# Editing a minibinder against a molybdenum-pterin binding domain protein

The binder covered a largely hydrophobic surface of strands, loops and short helical stretches, dotted with charged side chains, on a molybdenum-pterin binding domain protein from Pseudomonadota. All structures and outcomes described here were computed predictions, and none was verified by experiment.

Target sequence: MKVSARNVLEGTVSALKEGAVNAEVDVTLGGGDKLVAVVTLESARSLGLAAGKKVVAVIKAPWVLLAADDGNGCRLSARNVLAGTIESIEVGTVNVEVILTLPGGARIVSVVTKEAAAELGLRPGASASAVIKASSVILGVPA

Starting binder, 89 residues: SDPNVERLKRLLRSMERQAYQAMLLQMVDAALEHGHEGFSAEELARIMRAYSAGEFFSAEAQENARLLALDVFGDEEVAREFVRELVSR

A model of the two together, with the target as the first chain:
Amino acid sequence: MKVSARNVLEGTVSALKEGAVNAEVDVTLGGGDKLVAVVTLESARSLGLAAGKKVVAVIKAPWVLLAADDGNGCRLSARNVLAGTIESIEVGTVNVEVILTLPGGARIVSVVTKEAAAELGLRPGASASAVIKASSVILGVPA
Amino acid sequence: SDPNVERLKRLLRSMERQAYQAMLLQMVDAALEHGHEGFSAEELARIMRAYSAGEFFSAEAQENARLLALDVFGDEEVAREFVRELVSR
């Protein structure tokens, strides 16, 4: 089984904002890149989330959408719109694996269909944005 | 070896028990939001009901949780380890 298509990002909680039923968690990755997760209050409390807490963010690669343009004049509903540079593209049987490098050095893996990759004109060296819903970020807490 | 698999293994081996439950709940919520082709909303609800009822020792519940973990983590060994720890209480 190919296992490279998943995102496992080490970071630290930089802010936590509790709402009525959910918590918004700001995570700063090792190179300074930022990520937002939204979890239930139950999960936040079970994980002991607080500013300074070390966390690991897990994101399934197909849940990372790609945008070739950042939507000039268009606002996206996803809390994470992470601009970066395409590092590599690997064409599989039915899908394309895209690795995007963020300014702080974090690498984001996305899996899109061959058709989507062709329509977006993805190529190494080009700019692209990873679009990730905050609720699609899964947090774990190492001891 | 794949650095992401090694990071997942390190994470799972270091987590406290309540973190496994929290991670399962997050995985179910994310799968529901994406309308996951491998899992219907009913199958995901069954995982949650089994866990809430303390029924995760059944072979069916463990297999469903393993398949969800496999889908999310993308590694067979990591998925088996996740379920083993989740049900060991």

The binder's first helix lay against the target's Val8, Val56 and Val58 and reached its C-terminal tail. The second helix covered the target's Leu47, Trp63 and Ile138, and the fourth met its Arg6 and Lys60. Each mutant was made from, and compared with, the best design so far, called the parent.

## 1. Aspartate 71 to glutamine

Asp71, in the binder's fourth helix, formed a salt bridge with the target's Lys60 and a backbone hydrogen bond to its Arg6. The glutamine mutant was predicted to be about as effective a binder as the parent, which was retained.

Gln71 made only a backbone hydrogen bond to Lys60. Nearby, binder Val72 gained contact with target Ile138, and the backbone of binder Gly74 bonded to Arg6, perhaps offsetting the lost charge pair.

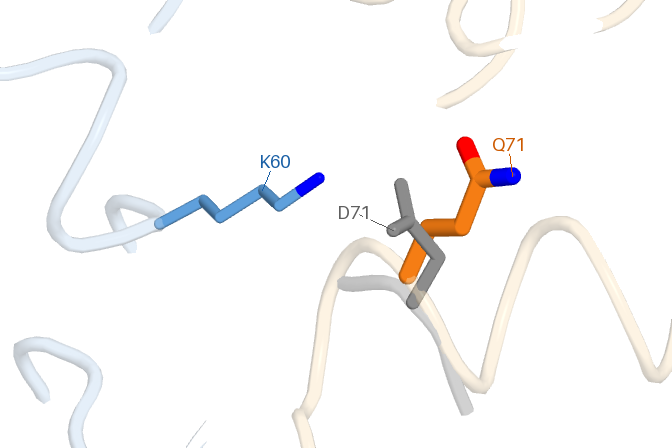
Aspartate 71 to glutamine beside target Lys60, with the old side chain gray, the new one orange and the target residue blue. Here and below, any dashes link polar atoms that lie close in one sampled model; the description keeps to bonds found in a majority of the models.

## 2. Leucine 70 to phenylalanine

Leu70, also in the binder's fourth helix, only grazed the target's Arg6. Phenylalanine made the design bind far better in the prediction, and this mutant became the parent.

Phe70 itself had no lasting contact with the target. Elsewhere, binder Met15 settled against target Gly140 and Val141, and binder Glu16 paired with target Lys53, while the first helix gave up some packing. The benefit was probably indirect, with the larger ring adjusting how the binder's helices sat together.

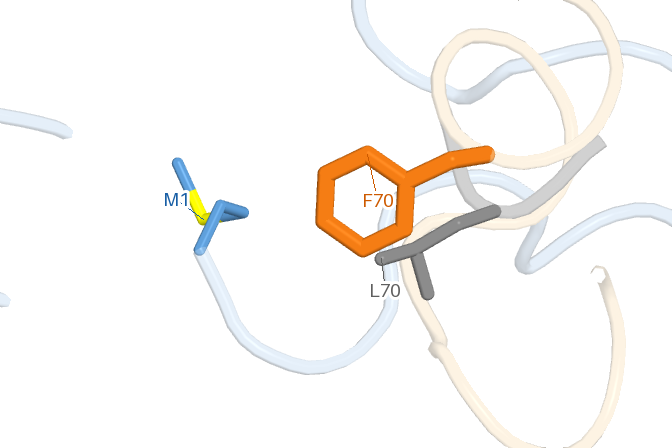
Leucine 70 to phenylalanine, with target Met1.

## 3. Asparagine 4 to glutamate

In the new parent, Asn4 of the first helix rested against the target's Val3. According to the model, glutamate likely enhanced binding, and it was carried forward alongside Phe70.

Glu4 kept the Val3 contact and added a salt bridge with the target's Arg6, while binder Asp75 also came to rest on Val3. Glutamate plausibly suited this spot because its methylene groups could lie against valine while its carboxylate reached the positive arginine.

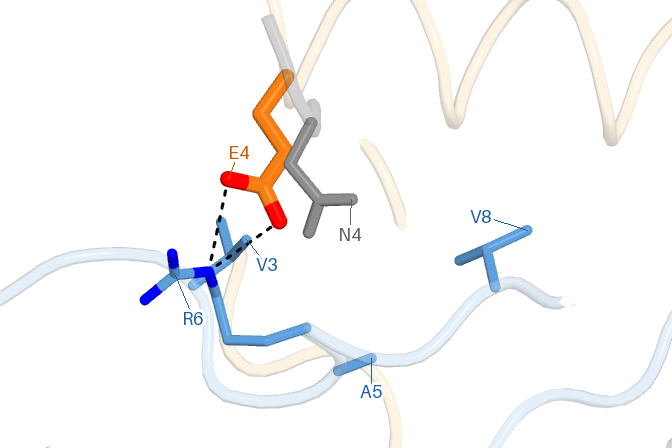
Asparagine 4 to glutamate, with target Val3, Ala5, Arg6 and Val8.

## 4. Valine 72 to isoleucine

The binder's Val72, in the fourth helix, nestled against target Trp63 and Ile138 and shared a backbone hydrogen bond with target Ala5. The isoleucine mutant was computed to be a far worse binder and was set aside.

The model could not place it on the target with confidence. Isoleucine adds just one carbon, which suggested that valine already filled the available space.

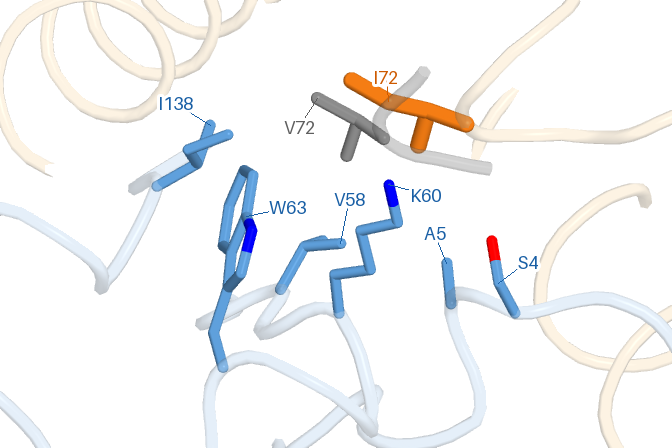
Valine 72 to isoleucine, overlaid on the parent's pose, with target Ala5, Val58, Trp63 and Ile138.

## 5. Arginine 7 to isoleucine

Arg7, in the binder's first helix, lightly brushed the target's Val8. With isoleucine there, the design was predicted to be a weaker binder, and the parent stood.

Ile7 found no steady partner, so the contacts did little to explain the loss. An exposed helical position may simply have favored a long polar side chain over a branched hydrophobic one.

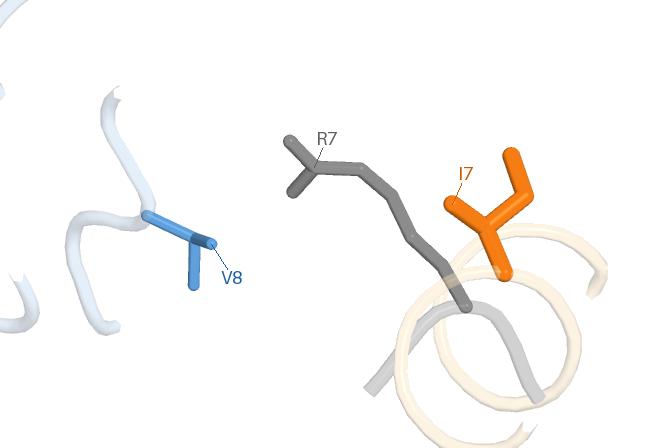
Arginine 7 to isoleucine, with target Val8.

## 6. Alanine 19 to glutamine

Ala19, in the binder's second helix, sat just within reach of the target's Leu47 and Val141. Glutamine made the modelled binding far worse and was not kept.

No reliable pose emerged. A residue with little contact can still occupy a narrow gap, and glutamine may have been too long for this one.

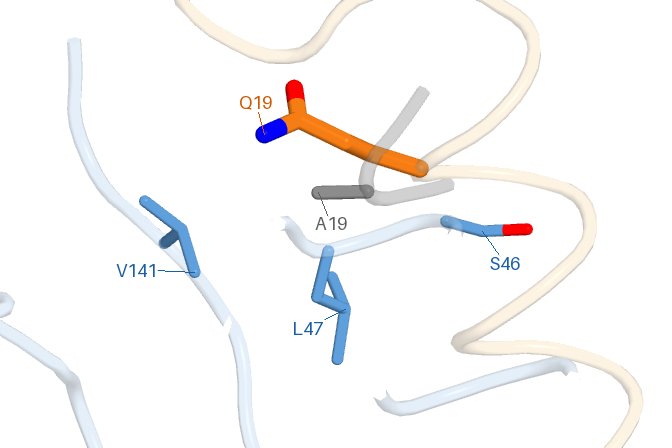
Alanine 19 to glutamine, with target Ser46, Leu47 and Val141.

## 7. Alanine 19 to tryptophan

The same binder alanine, beside target Leu47 and Val141, was changed to tryptophan. The model indicated that this likely diminished binding greatly, so alanine stayed.

Again the complex could not be confidently placed. Since a polar and an aromatic replacement fared alike, size seemed a likelier cause than polarity.

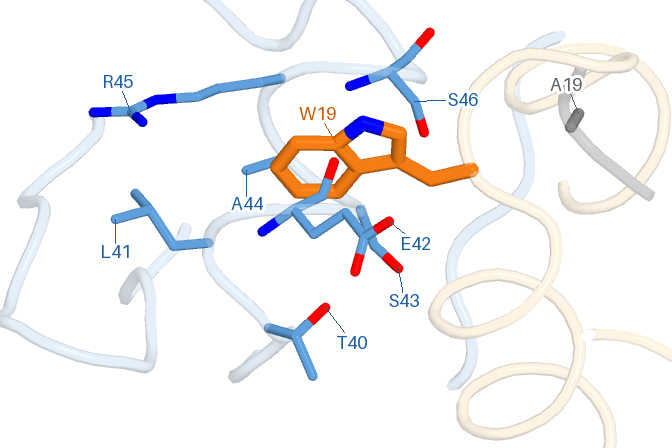
Alanine 19 to tryptophan, overlaid on the parent's pose, with target Thr40 through Ser46.

## 8. Arginine 49 to alanine

Arg49, in the binder's third helix, had no persistent contact with the target. Alanine was predicted to be a roughly neutral change, and the parent was kept.

Ala49 did not engage the target either, as expected for a position away from the interface. Binder Val72 lost its contact with target Trp63, at no evident cost.

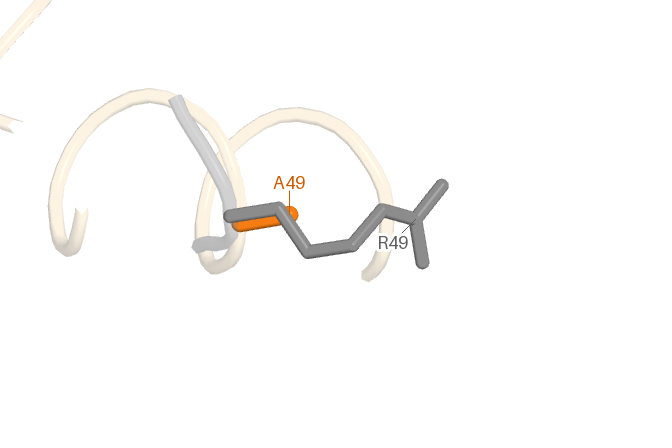
Arginine 49 to alanine, with no target residue near enough to draw.

## 9. Glutamate 16 to tryptophan

Glu16, in the loop after the binder's first helix, formed a salt bridge with target Lys53, lay against target Val141 and Ala143, and shared a backbone hydrogen bond with Val141. The tryptophan mutant was predicted to be a far weaker binder and was dropped.

Its position on the target was uncertain. Tryptophan removed the charge that complemented Lys53, and its bulk may also have disturbed the backbone pairing.

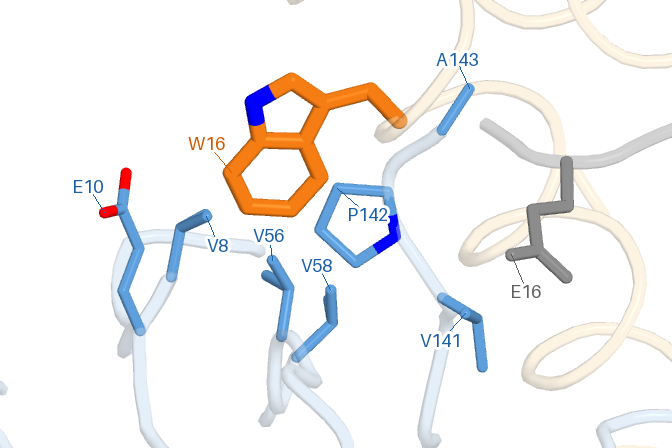
Glutamate 16 to tryptophan, overlaid on the parent's pose, with target Val8, Val56, Val141 and Ala143.

## 10. Histidine 34 to valine

His34, in the binder's second helix, leaned on the target's Trp63 and hydrogen-bonded to its Ser136. In the prediction, valine made the design bind far worse, so histidine remained.

Val34 held neither contact and the binder shifted, separating its Val72 from target Trp63 and its Asp75 from target Val3. Valine's side chain cannot form a hydrogen bond and was probably too short to reach the tryptophan.

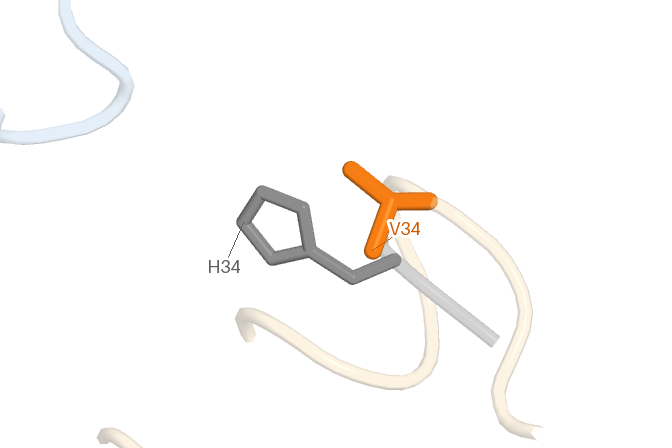
Histidine 34 to valine, with the parent overlaid on the mutant's pose and no target residue near enough to draw.

## 11. Glutamate 16 to serine

The binder's Glu16, partner of target Lys53, Val141 and Ala143, was shortened to serine. By the model's account, this likely weakened binding a great deal, and the edit was discarded.

Ser16 had no stable contact, and neighboring Met15 came away from target Val141, among other losses. A new contact between binder Ala22 and target Ser43 did not compensate. Bulk alone therefore seemed unable to explain this position's sensitivity, which pointed to glutamate's charge and reach.

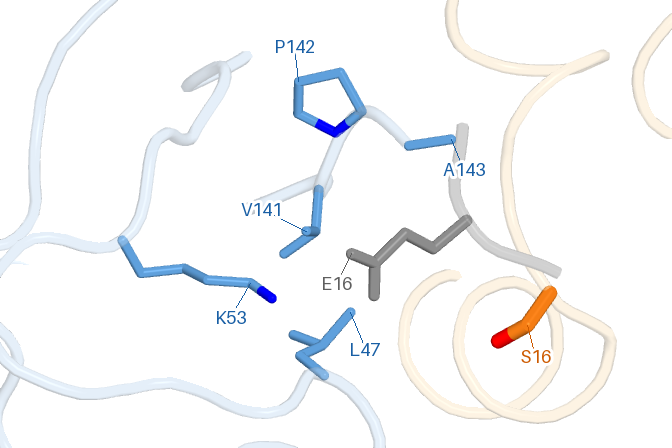
Glutamate 16 to serine, with target Leu47, Lys53 and Val141 through Ala143.

## 12. Glycine 74 to isoleucine

Gly74, in the loop after the binder's fourth helix, skimmed the target's Val3 and Ser4. The isoleucine mutant was modelled as a much poorer binder and was not pursued.

It yielded no trustworthy pose. Glycine at the end of a helix often adopts backbone angles that isoleucine cannot easily reach, so the edit may have strained the turn or crowded the target.

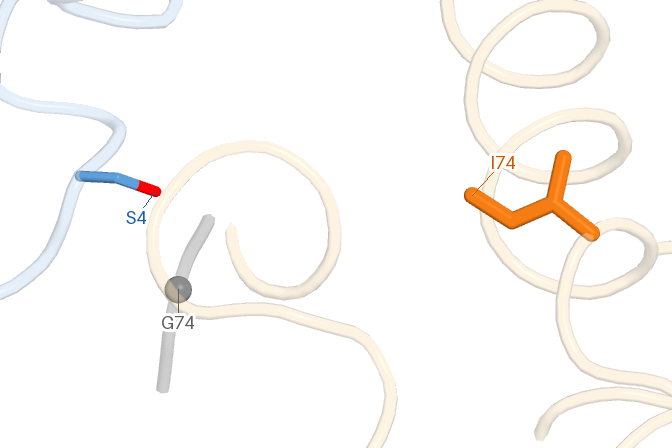
Glycine 74 to isoleucine, overlaid on the parent's pose, with target Ser4.

## 13. Methionine 15 to tyrosine

Met15, in the loop after the binder's first helix, lay across the target's Gly140 and Val141. The tyrosine mutant was predicted to be a far weaker binder than the parent, which stayed in place.

Tyr15 kept both contacts and also reached target Val56 and Pro142. However, binder Leu11 lost Val56, and binder Glu16 lost target Ala143. The rigid ring apparently won its contacts by displacing its neighbors, where flexible methionine had fitted among them.

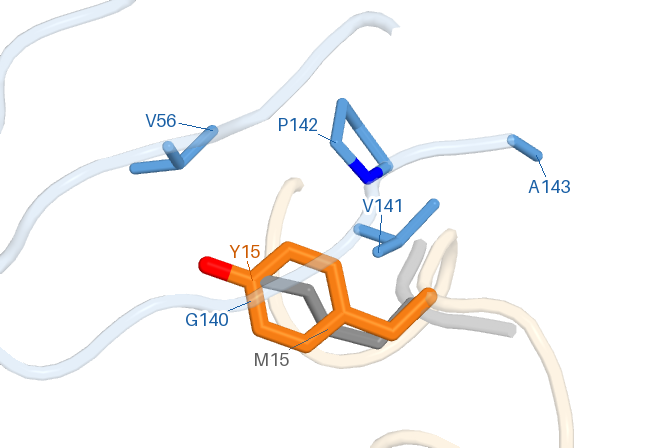
Methionine 15 to tyrosine, with target Val56 and Gly140 through Ala143.

## 14. Glutamate 16 to phenylalanine

Phenylalanine replaced the binder's Glu16, which bridged to target Lys53 and lay along the target's tail. The edit made predicted binding far worse and was rejected.

As with tryptophan, the model found no dependable placement. A hydrophobic ring evidently could not stand in for the charge pair, even with target Val141 nearby.

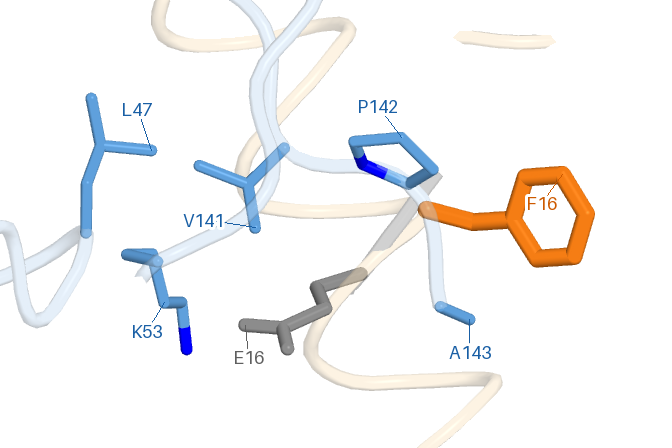
Glutamate 16 to phenylalanine, overlaid on the parent's pose, with target Leu47, Lys53 and Val141 through Ala143.

## 15. Glutamate 16 to threonine

The binder's Glu16, with its links to target Lys53, Val141 and Ala143, was changed to threonine. The model suggested that this sharply diminished binding, and glutamate was retained.

Thr16 made no lasting contact. Binder Arg7 gained a salt bridge with target Glu10, and binder Asp71 packed against target Lys60, but these did not make up the difference. All four replacements at position 16 lacked a negative charge, the simplest explanation for their shared result.

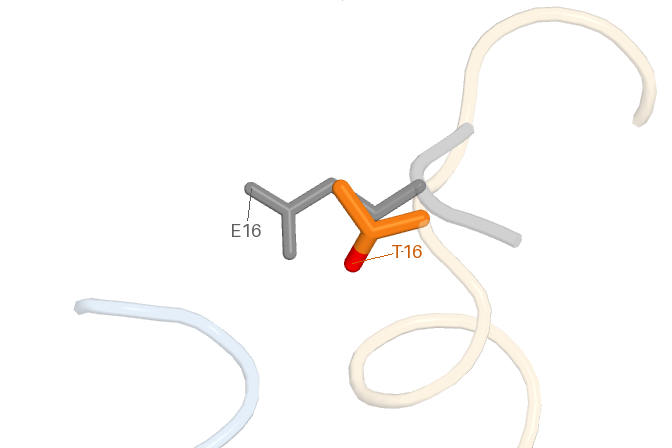
Glutamate 16 to threonine, with the parent overlaid on the mutant's pose and no target residue near enough to draw.

## 16. Serine 14 to leucine

Ser14, at the end of the binder's first helix, shared a backbone hydrogen bond with the target's Ala143. Leucine was predicted to give a far worse binder and was not adopted.

The mutant could not be positioned with confidence, and a backbone contact did not explain why the side chain mattered. Small, polar serine may have helped shape the turn that presented binder Met15 and Glu16.

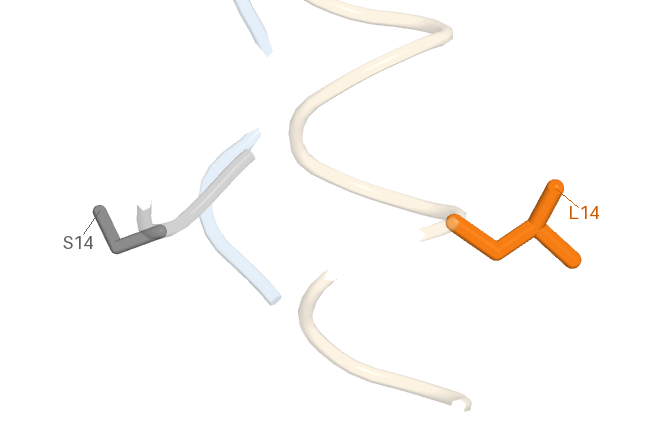
Serine 14 to leucine, overlaid on the parent's pose, with no target residue near enough to draw.

## The resulting design and what the target favored

The best design was mutant 3, which carried leucine 70 to phenylalanine and asparagine 4 to glutamate. It was predicted to bind far better than the starting binder, with a confidently modelled interface.

Final sequence: SDPEVERLKRLLRSMERQAYQAMLLQMVDAALEHGHEGFSAEELARIMRAYSAGEFFSAEAQENARLLAFDVFGDEEVAREFVRELVSR

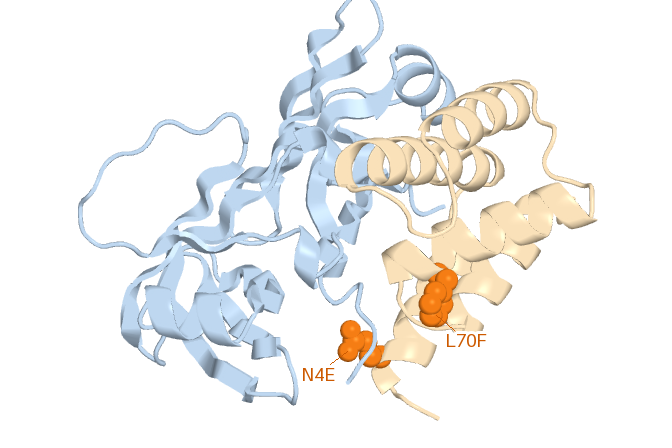
The whole final complex, with the target pale blue, the binder pale orange and the side chains that differ from the start as orange spheres.

The predictions favored a hydrophobic center flanked by acidic residues facing the target's basic ones. In the center, binder Met23, Gln26, Ala30 and Val72 covered the target's Ile138 and Trp63, although only Val72 among these was edited. Binder position 34 favored histidine, able both to pack on Trp63 and to bond to target Ser136, over valine. Glutamates were preferred at binder positions 4 and 16, opposite target Arg6 and Lys53, whereas the salt bridge from binder Asp71 appeared dispensable in the starting design. Phenylalanine was favored at binder position 70, probably for an indirect effect on shape.

The predictions argued against enlarging the binder's Ser14, Ala19, Val72 or Gly74, exchanging its flexible Met15 for tyrosine, or putting isoleucine in place of its Arg7. Most consistently, they favored keeping binder Glu16, with its charge beside the target's Lys53 and its backbone paired with the target's tail.